Reading side-chain swaps in a minibinder against the DnaJ J domain

The target is the J domain of the chaperone protein DnaJ from Prochlorococcus marinus subsp. pastoris.

Target sequence: DFYQILGVSRDADANTLKSAYRKLARQYHPDVNKDPGAEDKFKEIGKAYEALADPETRARYDQFG

Starting binder, an 81-residue minibinder: MSEEMRKEIERGFAELKKAAENRDSKKLDKYTDEQMKLLFSLPKDDGKILRAYFDRLAVYIDVLDELWAEENARNEKNLNQ

Predicted starting complex, target first:
Amino acid sequence: DFYQILGVSRDADANTLKSAYRKLARQYHPDVNKDPGAEDKFKEIGKAYEALADPETRARYDQFG
Amino acid sequence: MSEEMRKEIERGFAELKKAAENRDSKKLDKYTDEQMKLLFSLPKDDGKILRAYFDRLAVYIDVLDELWAEENARNEKNLNQ
Repeated sequence: DFYQILGVSRDADANTLKSAYRKLARQYHPDVNKDPGAEDKFKEIGKAYEALADPETRARYDQFG
Repeated sequence: MSEEMRKEIERGFAELKKAAENRDSKKLDKYTDEQMKLLFSLPKDDGKILRAYFDRLAVYIDVLDELWAEENARNEKNLNQ
């Protein structure tokens, strides 16, 4: 669930999605965070934001995902 | 890290500071995006310098969140107008 990955409500507006992405991307950047799994988390966060940032892609995800 | 990169990073923070002082959420959003891209593009390092820059950036992310919350509150009150 992409909304769970970003830690936001399914009702989150575009600005909330962007803010959540920026905070998580900073936290899990592989050059900053060396914990096991950080790089995978960073990739998950990126995929979630790519799917939800565009309104058309987000609408499809909400219908089928 | 090169001197050119350091100057570009500091220029970006100067623009963020100015946008925050003016409470200009559109410029703050734009410059935050640009600063994130710049920091992501830096040569690999041990991460402590990058973390410090991200911590400075986080201040402006929080300011932007506050501005957007204020804007949303105004918009919600206007829905019935």

Nothing here is measured in a lab: both the structures and the verdicts on each change are computed predictions.

Q: The starting binder is the first incumbent, the best design so far. Its L50, in helix 3, rests against target V32. Does the swap L50V leave predicted binding better or worse?

A: Neither; it looks about equal, and L50 stays. V50 touches target D31 instead of V32, while binder I61 picks up target R22, so the losses and gains may cancel.

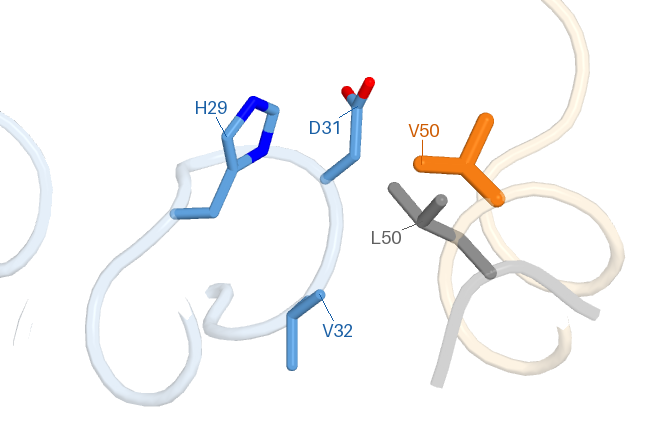
L50V, with the old side chain in gray, the new one in orange, and target H29, D31 and V32 in blue. Dashes in these pictures mark polar contacts in a single prediction; the text counts only contacts that most of the models share.

Q: Binder R51, in helix 3, lies against target V32 and hydrogen bonds to its backbone. With R51K, is modelled binding tightened or loosened?

A: Tightened, by the look of it, and this mutant becomes the incumbent. K51 still touches V32 but gives up the hydrogen bond. Binder L50 gains target H29, while binder D55 loses its salt bridge to target R26. Lysine may let the helix settle better against the target's loop, though the contacts give no clear explanation.

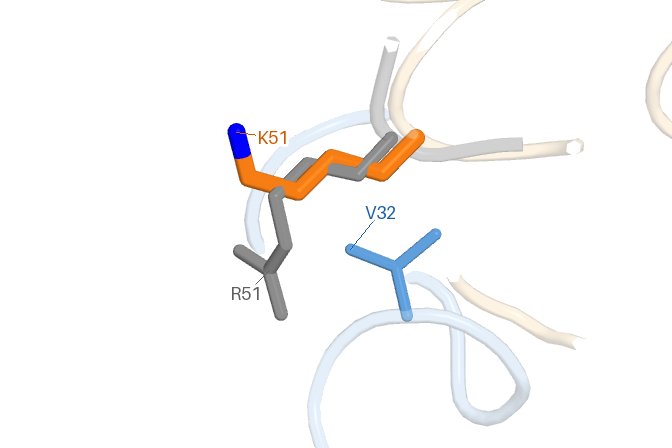
R51K beside target V32.

Q: Binder F40 in helix 2 meets target H29 and F42. In helix 3, F54 covers target R26, H29 and V32, and W68 touches target N15. Is the mutant with F40I, F54W and W68S a predicted gain, a loss, or neutral?

A: A large loss, with no reliable placement of the binder on the target. Two aromatic side chains shrink and another grows, which plausibly spoils the fit, but the blame cannot be pinned on one swap.

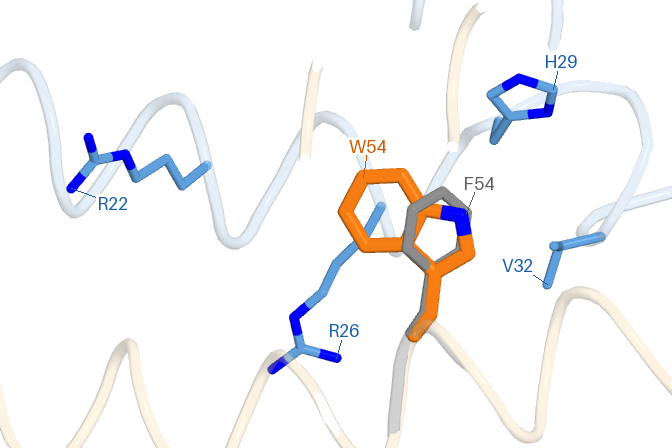
F54W, overlaid on the incumbent's pose, with target R22, R26, H29 and V32.

Q: Binder D29, in helix 2, forms salt bridges with target K18 and R22 and a backbone hydrogen bond to R22. Binder F40 meets target H29 and F42, while D55 in helix 3 has no steady partner. Do D29Q, F40Q and D55E together make a stronger or a weaker predicted binder?

A: A far weaker one, whose bound position is uncertain. Losing the negative charge beside two basic target residues could be responsible, as could trading a packing ring for a polar amide.

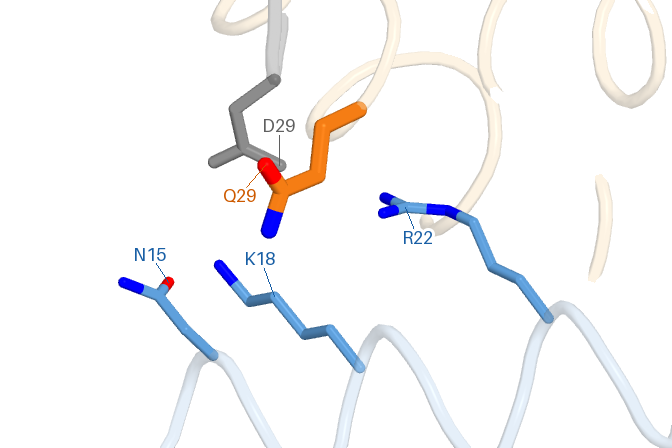
D29Q with target N15, K18 and R22.

Q: Binder D65, in helix 3, hydrogen bonds to target S19 and forms a salt bridge with target K23. Is binding expected to be better or worse with D65I?

A: Far worse, and the binder no longer docks convincingly. Isoleucine offers neither a charge nor a side-chain hydrogen bond, so this single swap suggests that the polar contacts at 65 are an important anchor.

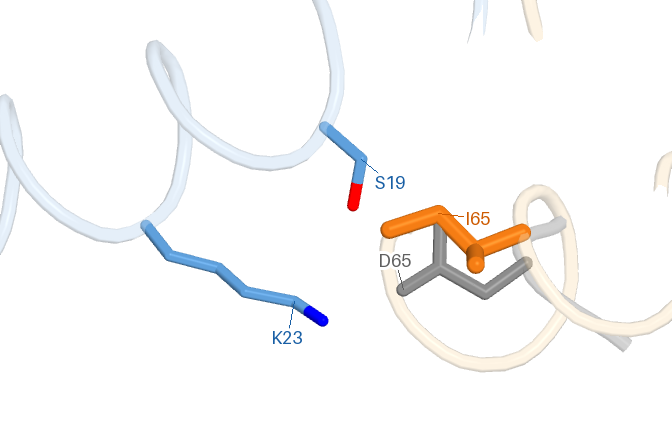
D65I, overlaid on the incumbent's pose, with target S19 and K23.

Q: Take the same aspartate, paired with target S19 and K23. Does D65E tighten or loosen the computed binding?

A: It appears to loosen it, so D65 stays. E65 keeps the salt bridge to K23 but touches S19 without a hydrogen bond, and binder I61 loses contact with K23. Charge alone seems insufficient: the shorter aspartate probably has the reach that serves both partners.

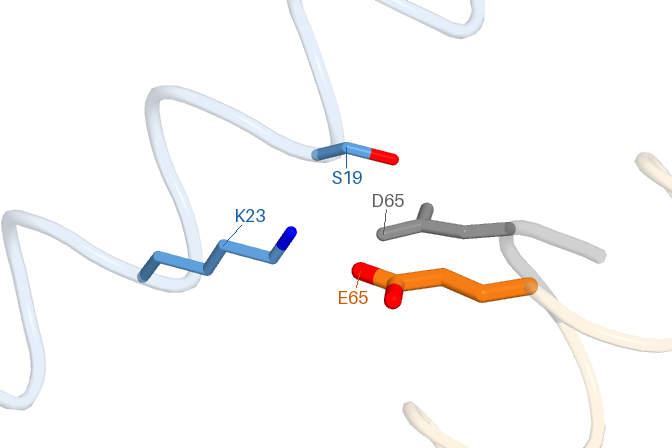
D65E with target S19 and K23.

Q: Binder D46 sits in a loop with no steady target contact. In helix 3, F54 covers target R26, H29 and V32, and N72 hydrogen bonds to target D13. Would you label D46M, F54L and N72K together a gain, a loss, or neutral for predicted binding?

A: A large gain, and all three swaps pass into the new incumbent. K72 forms a salt bridge with target D13, L54 keeps only target R26, and M46 has no steady partner. The new charge pair is an attractive explanation, and leucine may fit more easily than a ring, but no mutant separates these effects.

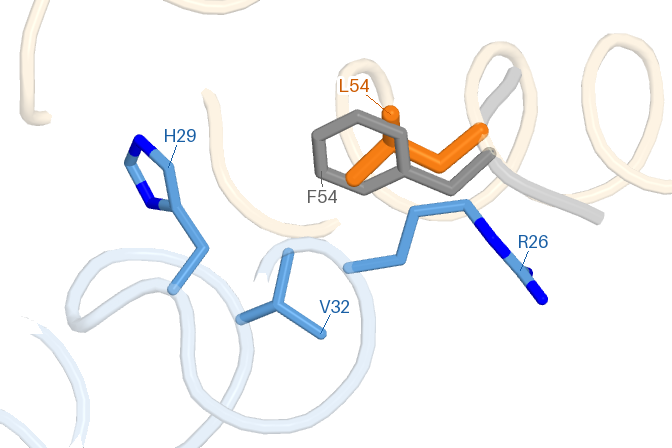
F54L with target R26, H29 and V32.

Q: Binder K44, in a loop, leans on target D31. Binder D65 pairs with target S19 and K23, and binder W68 touches target N15. Is the mutant with K44R, D65L and W68V predicted to be stronger or weaker than the incumbent?

A: Much weaker, with no trustworthy bound arrangement. As with D65I, a hydrocarbon replaces the acid at 65. That may be enough to explain the result, although the other swaps could contribute.

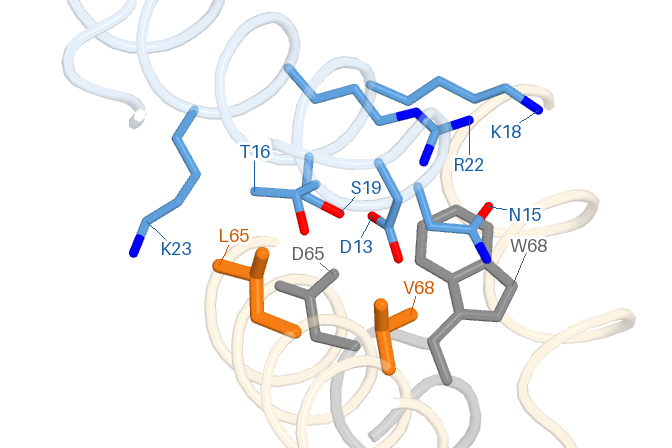
D65L and W68V with target residues including N15, S19 and K23.

Q: In the binder's helix 3, A58 grazes target R26, I61 only brushes target R22, K23 and R26, and E66 has no steady contact. Do A58S, I61Y and E66L leave modelled binding better or worse?

A: Far worse. Y61 lies against target R22, but binder T32 loses its contact with that arginine. S58 still only grazes R26, and L66 finds no lasting partner. The bulky tyrosine may disturb the packing around R22, though it is not tested alone.

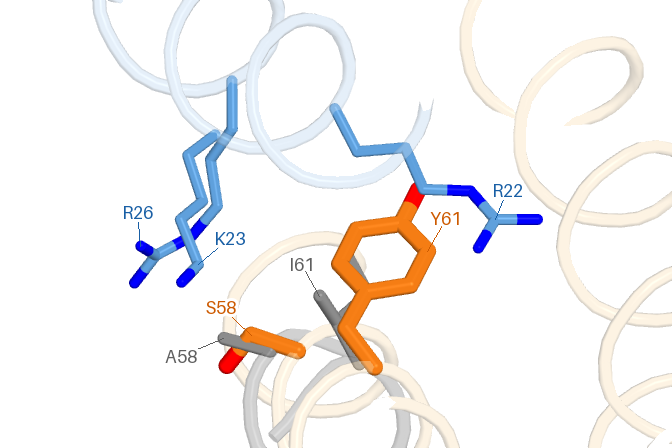
I61Y and A58S with target R22, K23 and R26.

Q: Binder D62, in helix 3, makes only glancing contact with target K23. With D62E, is predicted binding tightened or loosened?

A: Seemingly neither, and D62 stays. The longer E62 does form a salt bridge with K23. That lysine already pairs with binder D65, so another acid may add too little to repay the cost of shedding water and holding a flexible side chain still.

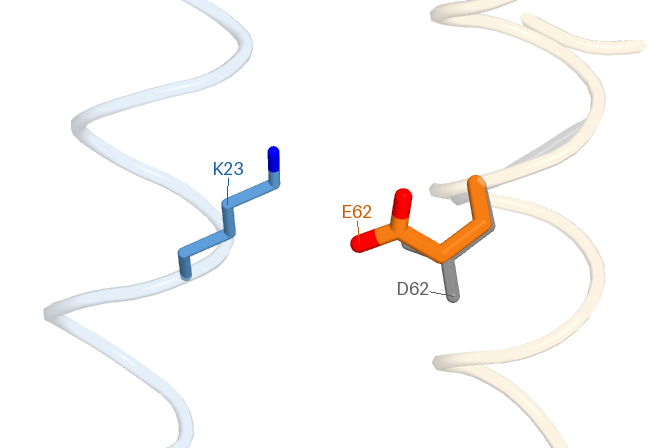
D62E beside target K23.

Q: In the incumbent, F40 of helix 2 nestles against target A25, H29 and F42. Is F40D a gain, a loss, or neutral for computed binding?

A: A large loss, leaving no dependable docking position. A methyl group and two rings on the target make a good seat for phenylalanine. Aspartate probably fails to fill it and would bring a charge into largely nonpolar surroundings.

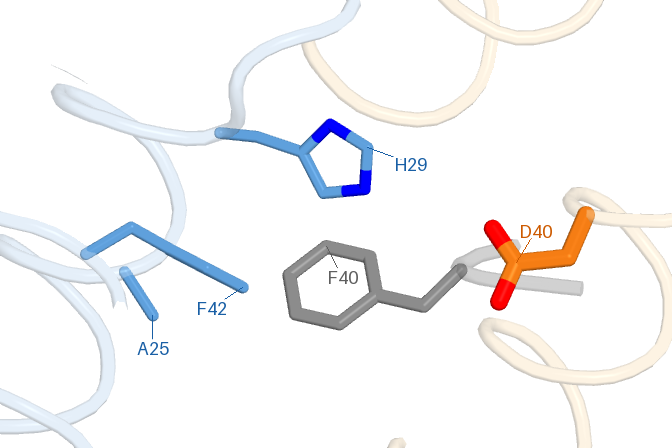
F40D, overlaid on the incumbent's pose, with target A25, H29 and F42.

Q: Binder W68, toward the end of helix 3, rests on target N15. Which better describes the W68H mutant, a stronger predicted binder or a weaker one?

A: A weaker one. H68 still touches N15, but binder K72, a helical turn away, loses its salt bridge to target D13. The broad tryptophan ring may help hold this end of the helix where that pair can form.

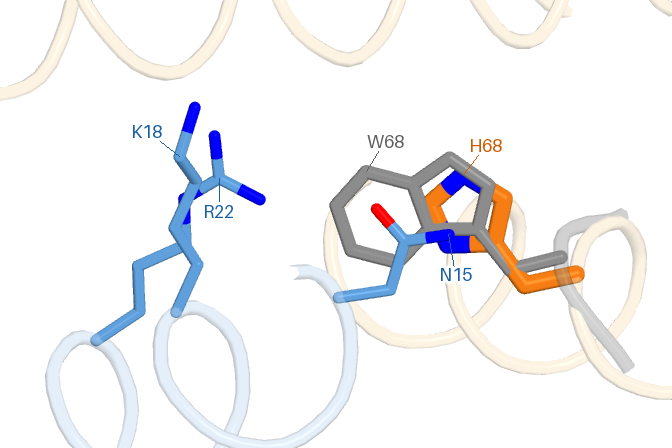
W68H with target N15, K18 and R22.

Q: Return to binder F40 and its seat on target A25, H29 and F42. Should binding be expected to come out better or worse with F40T?

A: Far worse. T40 keeps H29 but no longer reaches A25 or F42. Since threonine is uncharged, the trouble with F40D probably goes beyond charge: this position seems to need a large nonpolar side chain that spans the patch.

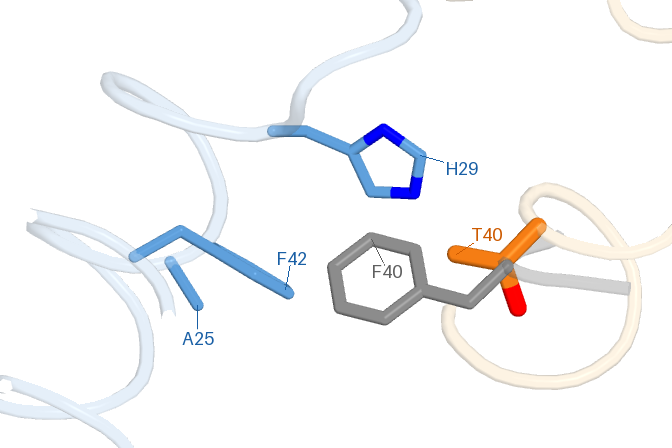
F40T with target A25, H29 and F42.

Q: Binder I61, in helix 3, only brushes target R22, K23 and R26. Does I61Q tighten or loosen modelled binding?

A: It looks tighter, and this mutant becomes the incumbent. Q61 lies against target S19 and hydrogen bonds to target R22, although binder D33 loses a salt bridge to target K18. A slender side chain with an amide tip likely suits this polar stretch of target helix better than a branched hydrocarbon does.

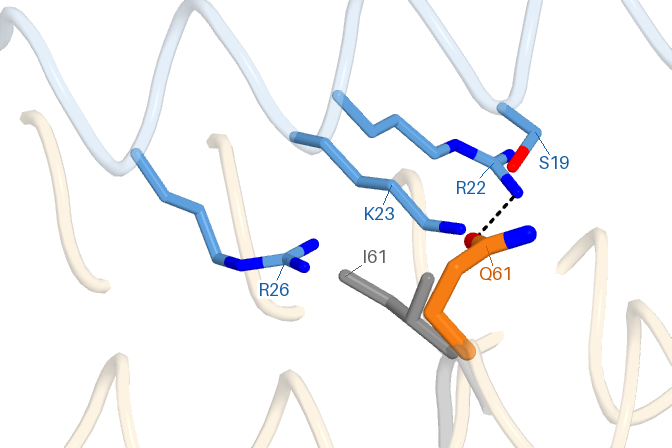
I61Q with target S19, R22, K23 and R26.

Q: Binder L50 now contacts both H29 and V32 in the target's loop. On this incumbent, is L50V a predicted gain, a loss, or neutral?

A: A loss. V50 has no steady target contact, and binder K44 comes away from target D31. The same swap is neutral in the starting binder, where leucine touches only V32 and valine finds D31 instead. Its cost therefore seems to depend on how the rest of the binder sits.

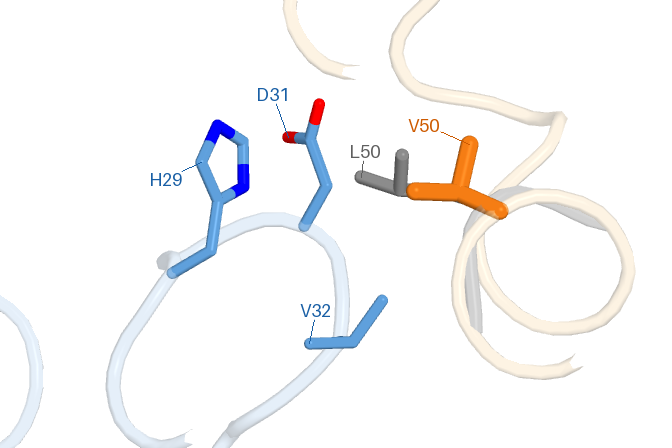
L50V with target H29, D31 and V32.

Q: The binder's loop residue K44 leans on target D31. Is the K44I mutant expected to bind more strongly or more weakly?

A: More weakly. I44 still touches D31, so the contacts alone do not explain it. Lysine's positive charge may be useful near the aspartate even without a salt bridge.

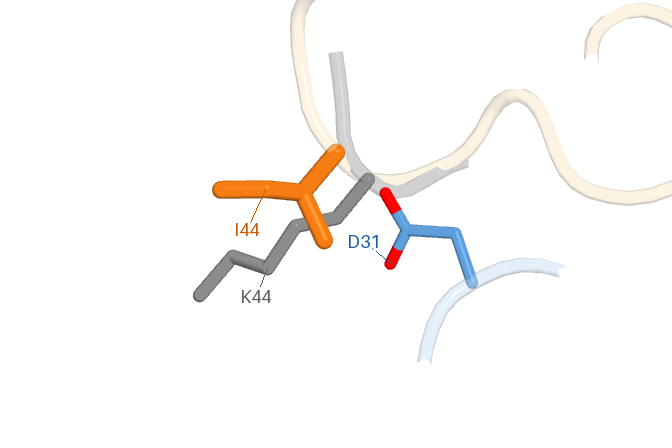
K44I beside target D31.

Q: Binder D29 pairs with target K18 and R22, binder L50 contacts target H29 and V32, and binder Q61 touches target S19 and hydrogen bonds to R22. Do D29E, L50H and Q61T leave predicted binding better or worse?

A: Far worse, and the binder cannot be placed with any assurance. The acid grows longer, a nonpolar contact turns polar, and the side chain at 61 shortens. Any of these could upset the fit.

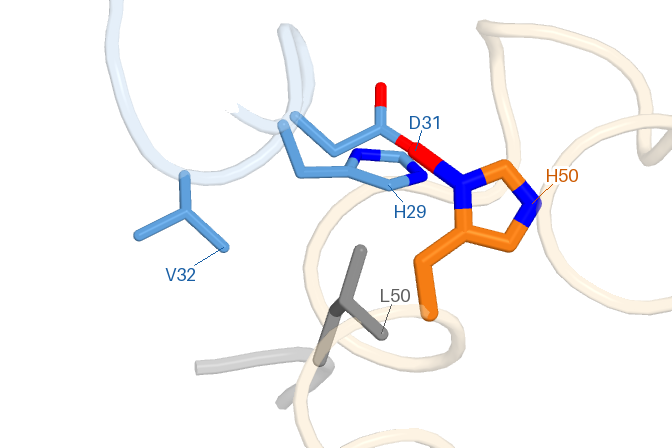
L50H with target H29, D31 and V32.

Q: Binder A58, in helix 3, just grazes target R26. With A58I, is computed binding tightened or loosened?

A: Loosened, it appears, so A58 stays. I58 makes fuller contact with R26, yet this does not translate into a better design. One possibility is that a small side chain lets the two proteins sit together more comfortably.

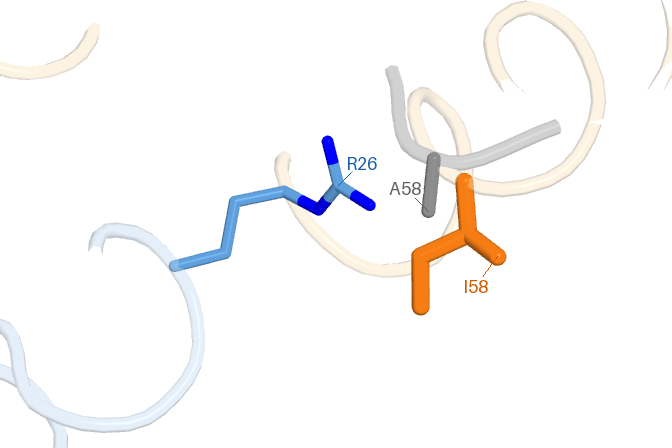
A58I beside target R26.

The best design in the series carries D46M, R51K, F54L, I61Q and N72K, and is predicted to bind far better than the start, with a confidently modelled interface.

Final binder: MSEEMRKEIERGFAELKKAAENRDSKKLDKYTDEQMKLLFSLPKDMGKILKAYLDRLAVYQDVLDELWAEEKARNEKNLNQ

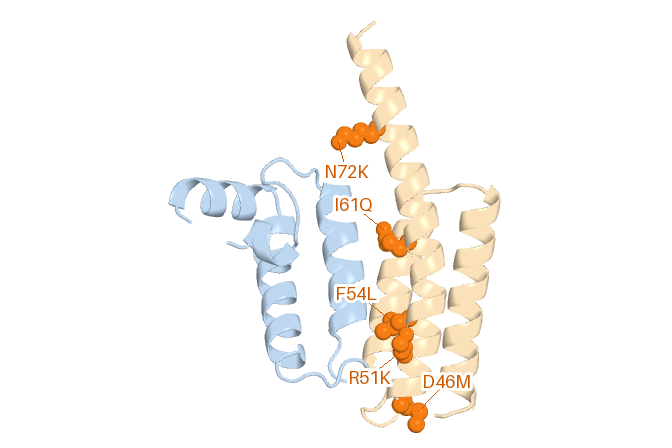
The whole final complex, with the target in pale blue, the binder in pale orange, and side chains that differ from the start as orange spheres.

The predictions favor a binder that meets the target's basic helix with acids and polar groups of suitable length. Binder D29 pairs with target K18 and R22, while binder T32, D33 and M36 also gather around R22, though none of these is tested alone. Glutamine at 61 adds a hydrogen bond to that arginine. At 65, aspartate serves target S19 and K23 better than glutamate does, and far better than isoleucine.

In and beside the target's loop, they favor nonpolar packing: binder F40 across target A25, H29 and F42, and binder L50 against target H29 and V32. Lysine is preferred to isoleucine at binder position 44, near target D31, and to arginine at 51. At the other end of the interface, tryptophan at 68 is preferred to histidine against target N15. Binder L54 on target R26 and binder K72 opposite target D13 are supported only as a set with M46.

The swaps to avoid, by these predictions, are a small or polar residue at binder position 40, a hydrocarbon at 65, shorter side chains at 50 and 68, and a bulky one such as isoleucine at 58. An added contact is not enough to justify a swap, since the extra salt bridge from E62 and the fuller packing from I58 bring no predicted gain.